Interviewer: The target is the large ribosomal subunit protein bL17, and this site poses a mixed problem: greasy side chains lie among many positive charges, with a few acids between them. A binder has to bury oil and answer charge on the same small face. Here are the two chains.
Target sequence: MPGTRKLGRDTAHRTAMLRGMVTFLLENGKIETTVTRAKEVRSLTEKLITLAQENNLHNQRMALSFITKEDVTHKLFSEIAPKYADRKGGYTRITKIGPRRGDAAEMAIIELI
Starting binder: DESEEELERYKENAAELLFLVLKIIHEELREEGYSEEEIEEYKKEFAKDKLKEMGMEEYYDEIEEMVEELAQ

Modelled complex:
Amino acid sequence: MPGTRKLGRDTAHRTAMLRGMVTFLLENGKIETTVTRAKEVRSLTEKLITLAQENNLHNQRMALSFITKEDVTHKLFSEIAPKYADRKGGYTRITKIGPRRGDAAEMAIIELI
Amino acid sequence: DESEEELERYKENAAELLFLVLKIIHEELREEGYSEEEIEEYKKEFAKDKLKEMGMEEYYDEIEEMVEELAQ
Repeated sequence: MPGTRKLGRDTAHRTAMLRGMVTFLLENGKIETTVTRAKEVRSLTEKLITLAQENNLHNQRMALSFITKEDVTHKLFSEIAPKYADRKGGYTRITKIGPRRGDAAEMAIIELI
Repeated sequence: DESEEELERYKENAAELLFLVLKIIHEELREEGYSEEEIEEYKKEFAKDKLKEMGMEEYYDEIEEMVEELAQ
């Protein structure tokens, strides 16, 4: 079993991938991934959009701890969150697109509404 | 000038974000065969580092309790 030092490196890589997918979704409006990953990305992304409804320094700092690109964080507060000001949740949609070849993982598209 | 209500909301937001990420971390590390002790040690370090990034490290104990409540 790997030691704690190796565990930290492996987990850092995986959390970076999750953060990257959340950042990509906010930047591009949609991303294709597995259904399991899409649900994880949805939960984080929707929480960030709700948090960004209050545009203050504290919330910007909190968003920056998860979003990997500073310009995407600015976009979240200035462009994305305002679009949903009269909505309470439900900012994304997951569309299942069937299994992929190889491992037959169930695939989905998650997109901003 | 933060009110008690604003600070509580910030703690709740931090706890919810941490809960979501920590749940994902726990499931993935368990699938890779790490022991529960190894996973919990990593999660504590991750949470402390993340709360420092958020500017919320002084509320670690309160936020950890909130995360535990969300997990129930």
What does the starting design do with that surface?

Designer: Its first helix does most of the work. Leu17 and Val21 of the binder lie against a greasy patch on the target that includes Leu44, Leu48, Met62 and Phe66. Around them, binder Arg9 pairs with the target's Glu54, Glu16 with Lys47, and Glu28 with Arg14 and Arg37. The second helix adds Tyr42, Phe46, Lys50 and Met54. Structures and outcomes alike are computed, by comparing a prediction model's scores for the interface; nothing here is measured.

Interviewer: The first candidate is Leu29Val/Lys50His. Leu29, on helix 1, rests on the target's Leu7. Lys50, on helix 2, hydrogen-bonds through its side chain to the backbone of Ser65 and covers Phe66, though it sits near the like-charged Arg19. Is this an improvement in binding?

Designer: No, a predicted regression, so the starting design remains the current lead. Val29 keeps Leu7, but His50 only rests against Ser65, and Leu17 and Met54 both lose Phe66. The lost lysine hydrogen bond is a plausible cause, though the two swaps can't be separated here.

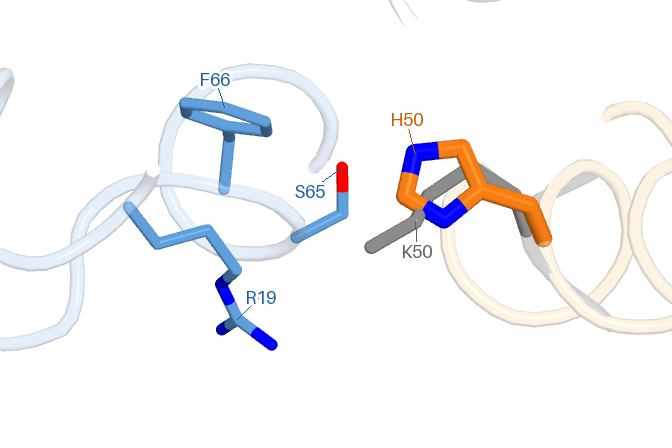
Lys50His with the old side chain in gray, the new one in orange, and the target's Arg19, Ser65 and Phe66 in blue. Throughout, dashed lines are the polar contacts of just the one model drawn; the description keeps to bonds found in a majority of the models.

Interviewer: Next is Glu53Met, on helix 2. The backbone of Glu53 hydrogen-bonds to the target's Arg61. Is this candidate likely to gain or lose affinity?

Designer: Likely to lose affinity, on the prediction, and the lead is unchanged. Met53 and its neighbor Met54 now touch Ser65, but the backbone bond to Arg61 is gone and Lys50 no longer covers Phe66. Those losses probably outweigh a greasy contact with a small polar serine.

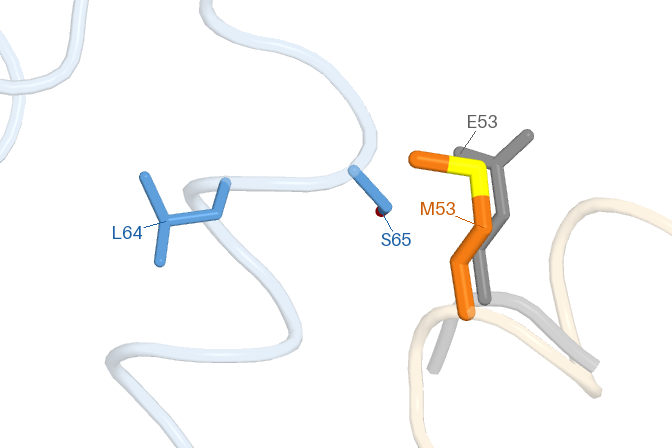
Glu53Met, shown with Leu64 and Ser65 of the target.

Interviewer: The same position again, now Glu53Arg, which starts from the same backbone bond to Arg61. Does it bind more tightly than the current lead?

Designer: No, less tightly, according to the model, and it isn't carried forward. Arg53 finds no lasting contact on the target, and the bond to Arg61 disappears again. Arg9 does pick up some packing against Glu54, but that seems not to compensate. As with methionine, the lost backbone bond is the likeliest reason.

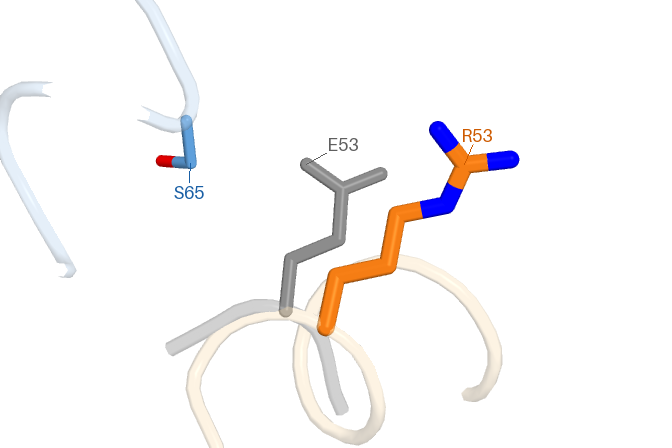
Glu53Arg, shown with Ser65 of the target.

Interviewer: Now Leu17Trp/Tyr34Gln. Leu17, in the middle of helix 1, touches the target's Lys47, Leu48, Met62 and Phe66. Tyr34, in the loop between the helices, covers Leu7. Does this pair reduce binding?

Designer: Yes, and by a large margin in the prediction; the lead stands. The model can't place either new side chain reliably, so there are no new contacts to read. Tryptophan may simply be too bulky for leucine's place, but with Tyr34 changed as well, the blame can't be assigned.

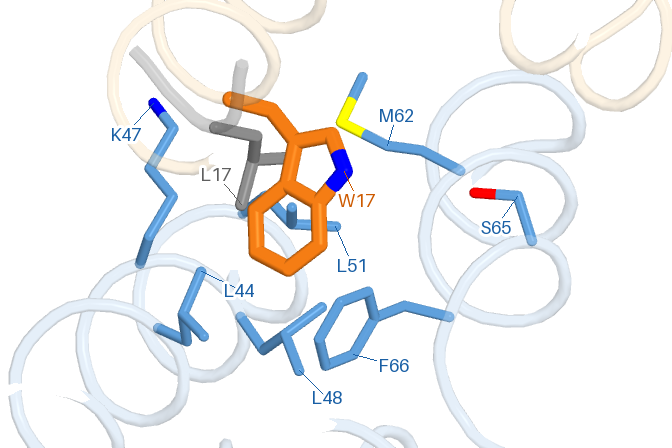
Leu17Trp, shown with Leu44, Lys47, Leu48, Leu51, Met62, Ser65 and Phe66 of the target.

Interviewer: Lys50Leu, then, by itself. The lysine has its hydrogen bond to the Ser65 backbone, its cover on Phe66 and its awkward closeness to Arg19. How does the swap look for binding?

Designer: Poor: binding is predicted to deteriorate, and Lys50 stays. Leu50 only grazes Arg19. Removing the like charge does let Glu53 form a salt bridge with Arg19, but Glu53's backbone bond to Arg61 is lost, as is Met54's contact with Phe66. Leucine can't make the lysine's hydrogen bond, which seems to be worth more than the relief of repulsion.

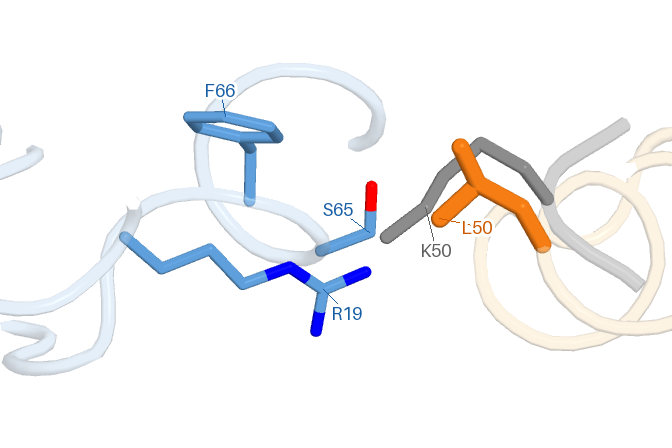
Lys50Leu, shown with Arg19, Ser65 and Phe66 of the target.

Interviewer: Glu38Tyr moves to the start of helix 2, where Glu38 makes only slight contact with the target's Leu7. Is it an improvement?

Designer: No, a regression in the model, and the lead doesn't change. Tyr38 does settle against Leu7, and binder Glu32 is no longer close to the like-charged Asp10. Both sound helpful, so the contacts don't explain this result.

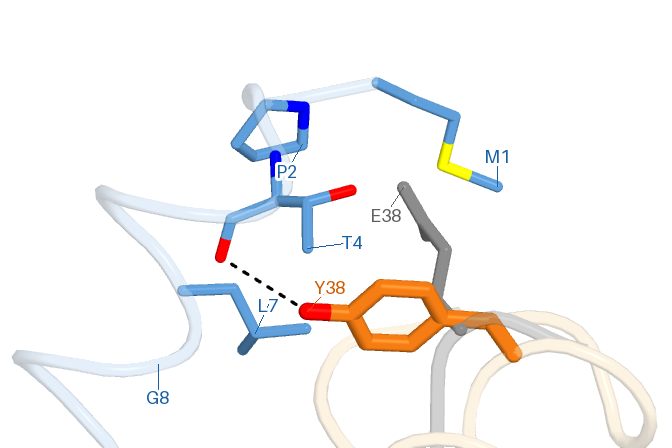
Glu38Tyr, shown with Met1, Pro2, Thr4, Leu7 and Gly8 of the target.

Interviewer: Tyr10Arg is near the beginning of helix 1. Tyr10 lies against the target's His58. Would you expect affinity to be gained or lost?

Designer: Likely gained, by the prediction, so Tyr10Arg joins the current lead. Arg10 still lies against His58. Nearby, Arg9 adds packing on Glu54 and Ala14 reaches Met62, while Met56 lets go of His58. The swap keeps its own contact, and the small gains beside it may account for the improvement.

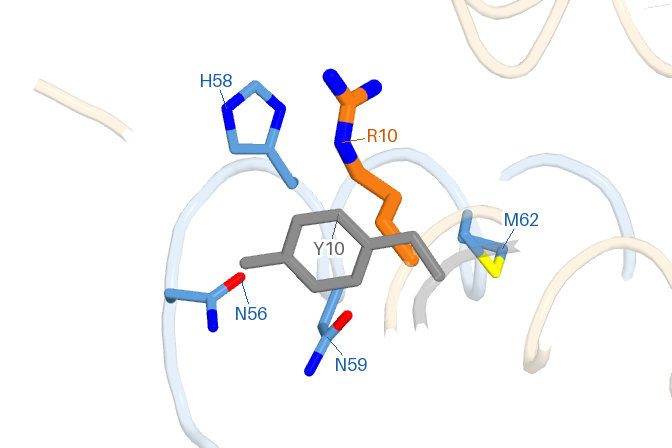
Tyr10Arg, shown with Asn56, His58, Asn59 and Met62 of the target.

Interviewer: On that new lead comes Leu17His/Gly55Ala. Leu17 has the same four partners, Lys47, Leu48, Met62 and Phe66, while Gly55, in the loop after helix 2, just brushes Arg61. Does the pair bind more tightly than the lead?

Designer: No, far less tightly, as modelled, and neither swap is kept. Again neither new side chain has a pose worth trusting. Histidine is more polar than leucine and probably suits a greasy patch badly, though Gly55Ala may share the blame.

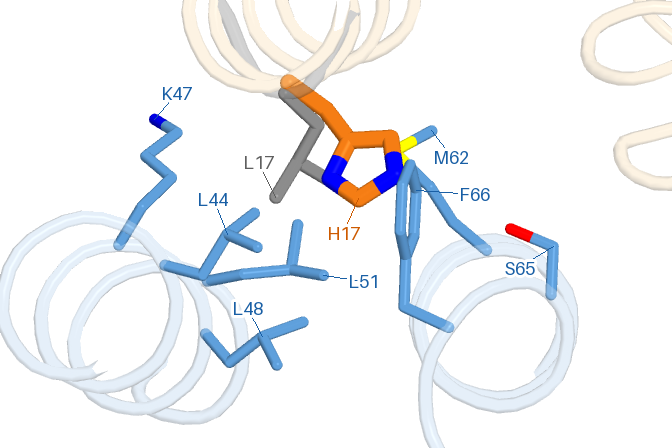
Leu17His laid onto the earlier design's pose, with Leu44, Lys47, Leu48, Leu51, Met62, Ser65 and Phe66 of the target.

Interviewer: Glu32Leu/Glu53Leu removes two acids. In the current lead, Glu32, at the end of helix 1, forms a salt bridge with the target's Arg14, and Glu53 has its backbone bond to Arg61. Does this reduce binding?

Designer: No, binding is predicted to hold at about the same level, and the lead is left alone. Leu32 rests on Asp10, while Glu28 now pairs with Arg14. Leu53 keeps the backbone bond to Arg61, unlike methionine or arginine there. That retained bond, and Glu28's new pairing, may be why nothing is lost overall.

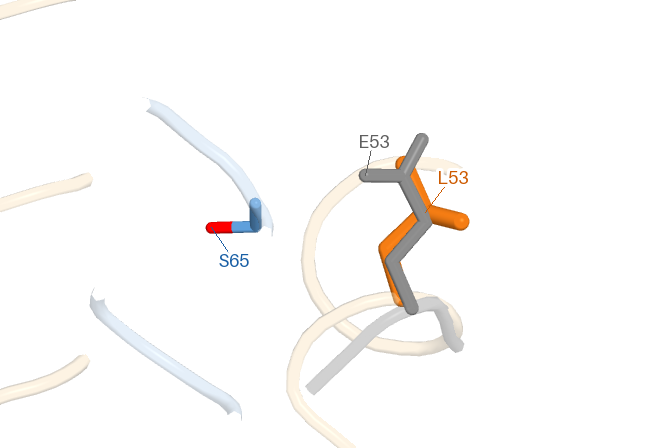
Glu53Leu, shown with Ser65 of the target.

Interviewer: Tyr42Gln is on helix 2, where Tyr42 covers Leu7, Gly8 and Thr11 of the target. How does it look?

Designer: Promising: the model has binding improve, and Tyr42Gln is carried forward. Yet Gln42 barely reaches Thr11, and Leu29 and Tyr34 both lose Leu7, while Leu20 loses Leu44. On contacts alone this should be a step back, so they don't explain the gain.

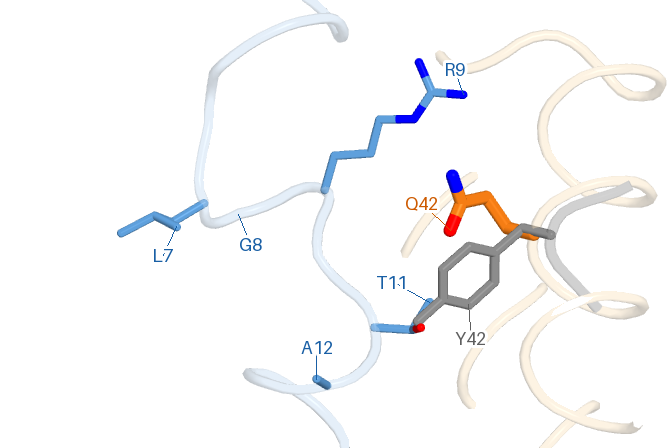
Tyr42Gln, shown with Leu7, Gly8, Arg9, Thr11 and Ala12 of the target.

Interviewer: Then Met54Val/Glu58Pro. Met54, late in helix 2, covers the target's Met62 and Phe66. Glu58, in the loop beyond, has no lasting contact. Is this an improvement?

Designer: No, a large regression in the prediction, and the lead keeps both residues. Val54 holds Met62 but loses Phe66, and Pro58 touches nothing. Valine's smaller side chain may cover less of the greasy patch, but this pair alone doesn't show how much of the damage comes from the proline.

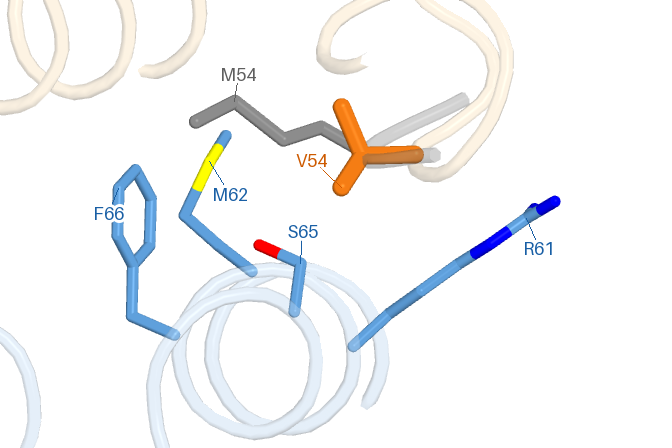
Met54Val from the Met54Val/Glu58Pro pair, shown with Arg61, Met62, Ser65 and Phe66 of the target.

Interviewer: Asn13Trp/Met54Ile pairs the two helices. Asn13, on helix 1, hydrogen-bonds to the target's Lys47 and touches Leu51 and Met62; Met54 again covers Met62 and Phe66. Gain or loss of affinity?

Designer: Likely a loss, the model says, and the lead holds. Trp13 spreads over Lys47, Thr50, Leu51 and Met62 but gives up the hydrogen bond. Ile54 keeps Met62 and loses Phe66. Either loss could contribute, and the pair doesn't say which matters more.

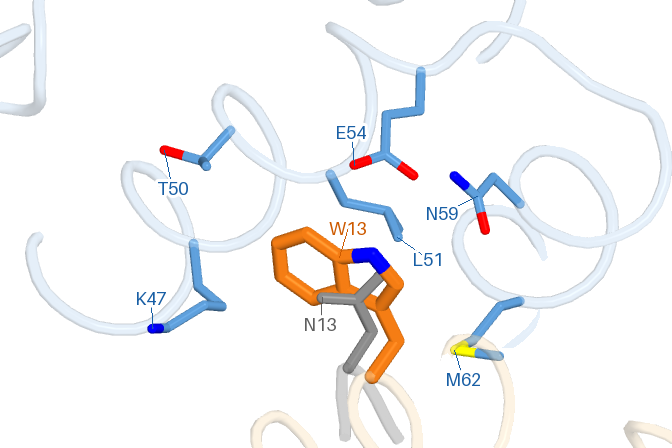
Asn13Trp, shown with Lys47, Thr50, Leu51, Glu54, Asn59 and Met62 of the target.

Interviewer: Leu17Phe stands alone, exchanging one greasy residue for another where Leu17 touches Lys47, Leu48, Met62 and Phe66. Does it bind more tightly than the current lead?

Designer: No, much less tightly by prediction, so Leu17 stays. Phe17 keeps Leu48 and Phe66 but loses Lys47 and Met62, and Ala14 loses Met62 too. Since phenylalanine is also greasy, its larger, aromatic side chain is the likely problem.

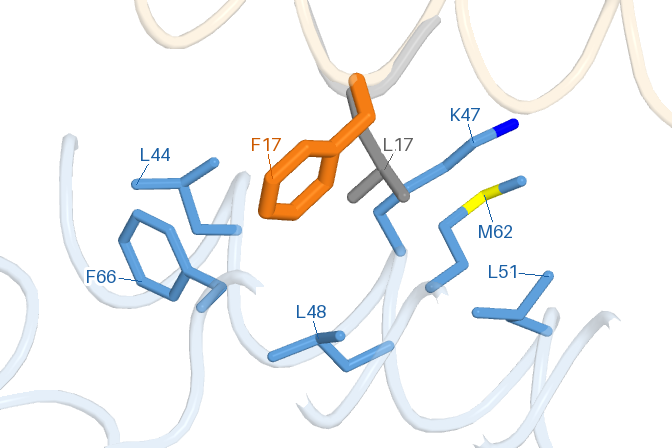
Leu17Phe, shown with Leu44, Lys47, Leu48, Leu51, Met62 and Phe66 of the target.

Interviewer: Met54Val returns, this time without the proline. The methionine's partners are still Met62 and Phe66. Does the swap reduce binding?

Designer: Yes, it plainly reduces it in the model, and methionine stays. Val54 reaches Met62 but not Phe66, probably because it is smaller. The predicted drop is less severe than with Glu58Pro added, which suggests that the proline brings a cost of its own in that pairing.

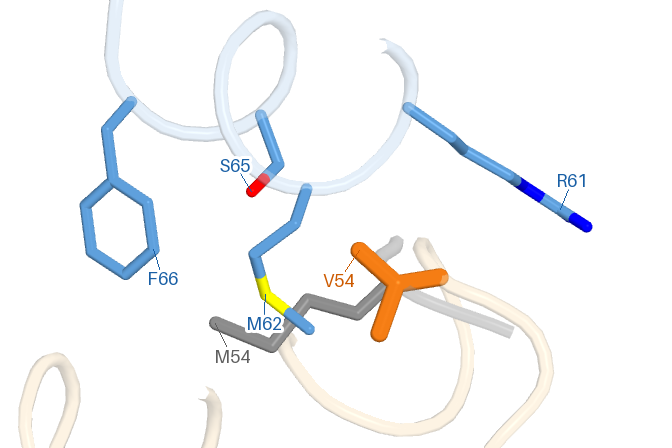
Met54Val as a single swap, shown with Arg61, Met62, Ser65 and Phe66 of the target.

Interviewer: Met54Asp puts a charge in that same spot over Met62 and Phe66. How does it look for binding?

Designer: Very poor: a large predicted loss, and the lead is unchanged. Asp54 hydrogen-bonds to Ser65 but abandons both greasy partners, and Leu17 and Val21 lose Phe66 as well. A charged side chain is probably a bad match for this oily patch, and one new polar bond doesn't make up for it.

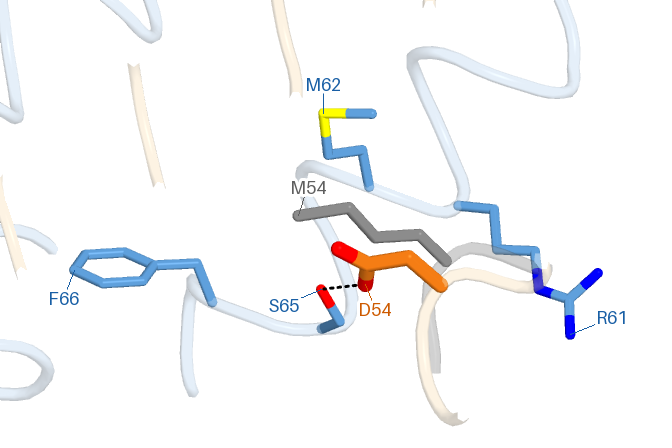
Met54Asp, shown with Arg61, Met62, Ser65 and Phe66 of the target.

Interviewer: Ile24Val/Glu32Met changes two helix 1 positions. Ile24 lies against the target's Glu40, and Glu32 has its salt bridge with Arg14. Is this an improvement?

Designer: Yes, a predicted improvement, and both swaps enter the current lead. Val24 touches Leu18 as well as Glu40. Met32 gives up the salt bridge but packs against Asp10 and Arg14, Leu29 regains Leu7, and Tyr34 bonds to Lys6. Removing an acid from beside Asp10 may help, but the two swaps share the credit.

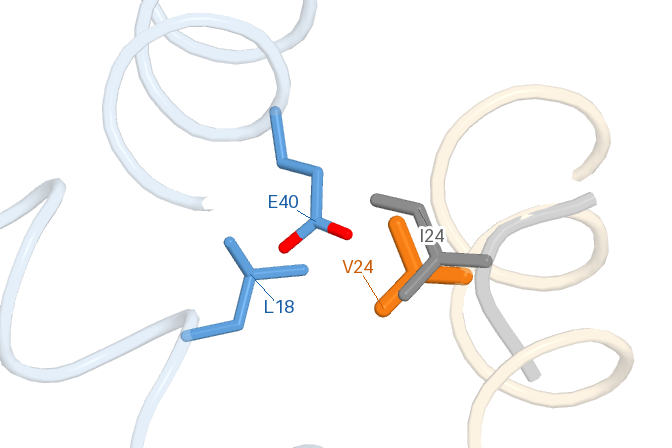
Ile24Val, shown with Leu18 and Glu40 of the target.

Interviewer: Glu28Ser takes away another helix 1 acid. Glu28 forms salt bridges with the target's Arg14 and Arg37, but sits near the like-charged Glu40. Is affinity likely to rise or fall?

Designer: Likely neither; predicted affinity roughly holds, and the lead keeps Glu28. Ser28 still hydrogen-bonds to Arg14, and Val24 now touches Arg14 too. Losing the salt bridges and losing the repulsion from Glu40 may roughly cancel.

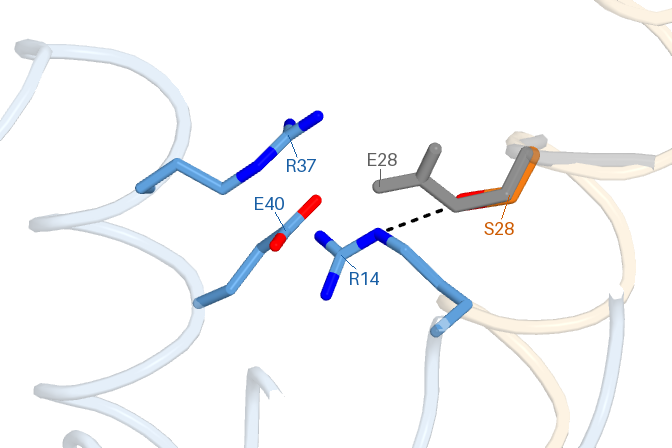
Glu28Ser, shown with Arg14, Arg37 and Glu40 of the target.

Interviewer: Gln42Tyr/Lys50Phe restores the old tyrosine and changes the lysine. In this lead Gln42 touches Leu7 and hydrogen-bonds to Thr11; Lys50 bonds to the Ser65 backbone and covers Phe66. Does the pair bind more tightly?

Designer: No, less tightly in the prediction, and neither is adopted. Tyr42 reaches Thr4, Leu7 and Gly8 and still bonds to Thr11. Phe50 stays on Phe66 but loses the Ser65 bond, and Leu17 loses Phe66. The missing lysine bond is a reasonable suspect, though the tyrosine may contribute.

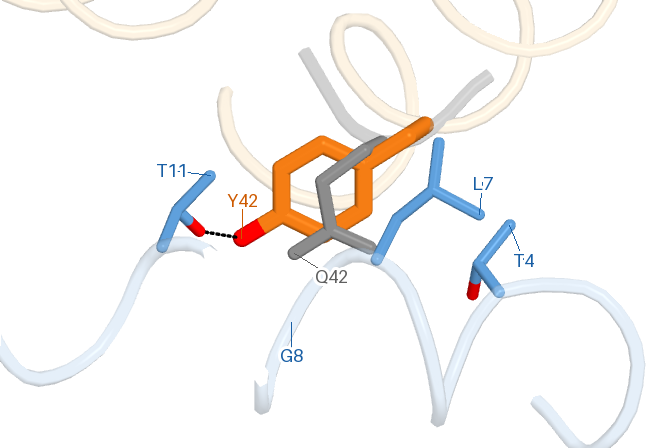
Gln42Tyr, shown with Thr4, Leu7, Gly8 and Thr11 of the target.

Interviewer: Where does that leave the design?

Designer: The best candidate is the starting design with Tyr10Arg, Ile24Val, Glu32Met and Tyr42Gln. It is predicted to bind far better than the start, with a confidently modelled interface. Whether it really binds is unknown.
Final binder: DESEEELERRKENAAELLFLVLKVIHEELREMGYSEEEIEEQKKEFAKDKLKEMGMEEYYDEIEEMVEELAQ

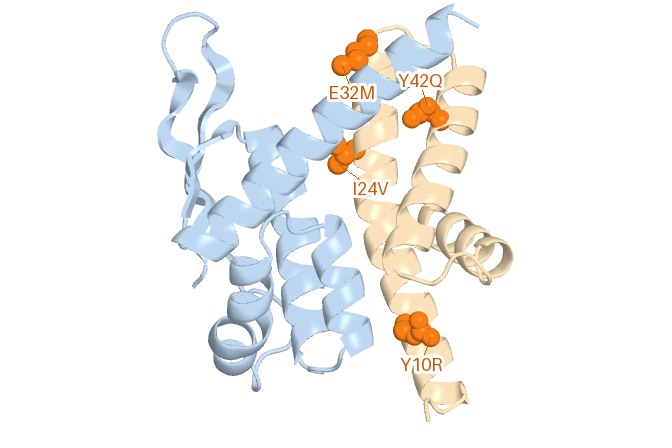
The whole final complex, target in pale blue and binder in pale orange, with the side chains that differ from the start as orange spheres.

Interviewer: So what does this target want from a binder?

Designer: The predictions favor a greasy center. Position 17 wants leucine: phenylalanine alone costs a lot, and the pairs carrying tryptophan or histidine fare just as badly. Position 54 wants methionine, long enough to cover both Met62 and Phe66 of the target; valine falls short, and aspartate is far worse.

Position 50 favors lysine, despite nearby Arg19. Leucine alone loses the bond to the Ser65 backbone and weakens predicted binding, and the pairs with histidine or phenylalanine point the same way. At position 53, what seems to matter is the backbone bond to Arg61: methionine and arginine lose it and do worse, while leucine, tested beside Glu32Leu, keeps it and holds even.

Around the edges, polar or flexible side chains do well. Arginine is favored over tyrosine at position 10, and glutamine at 42, though the contacts don't say why glutamine helps. Valine at 24 with methionine at 32 is favored as a pair. Position 28 tolerates serine in place of glutamate. What to avoid is bulk or polarity at 17, a short or charged side chain at 54, and trading the lysine at 50 for a greasy residue. An extra contact isn't a gain by itself: Glu38Tyr adds one on Leu7 and is still predicted to bind worse.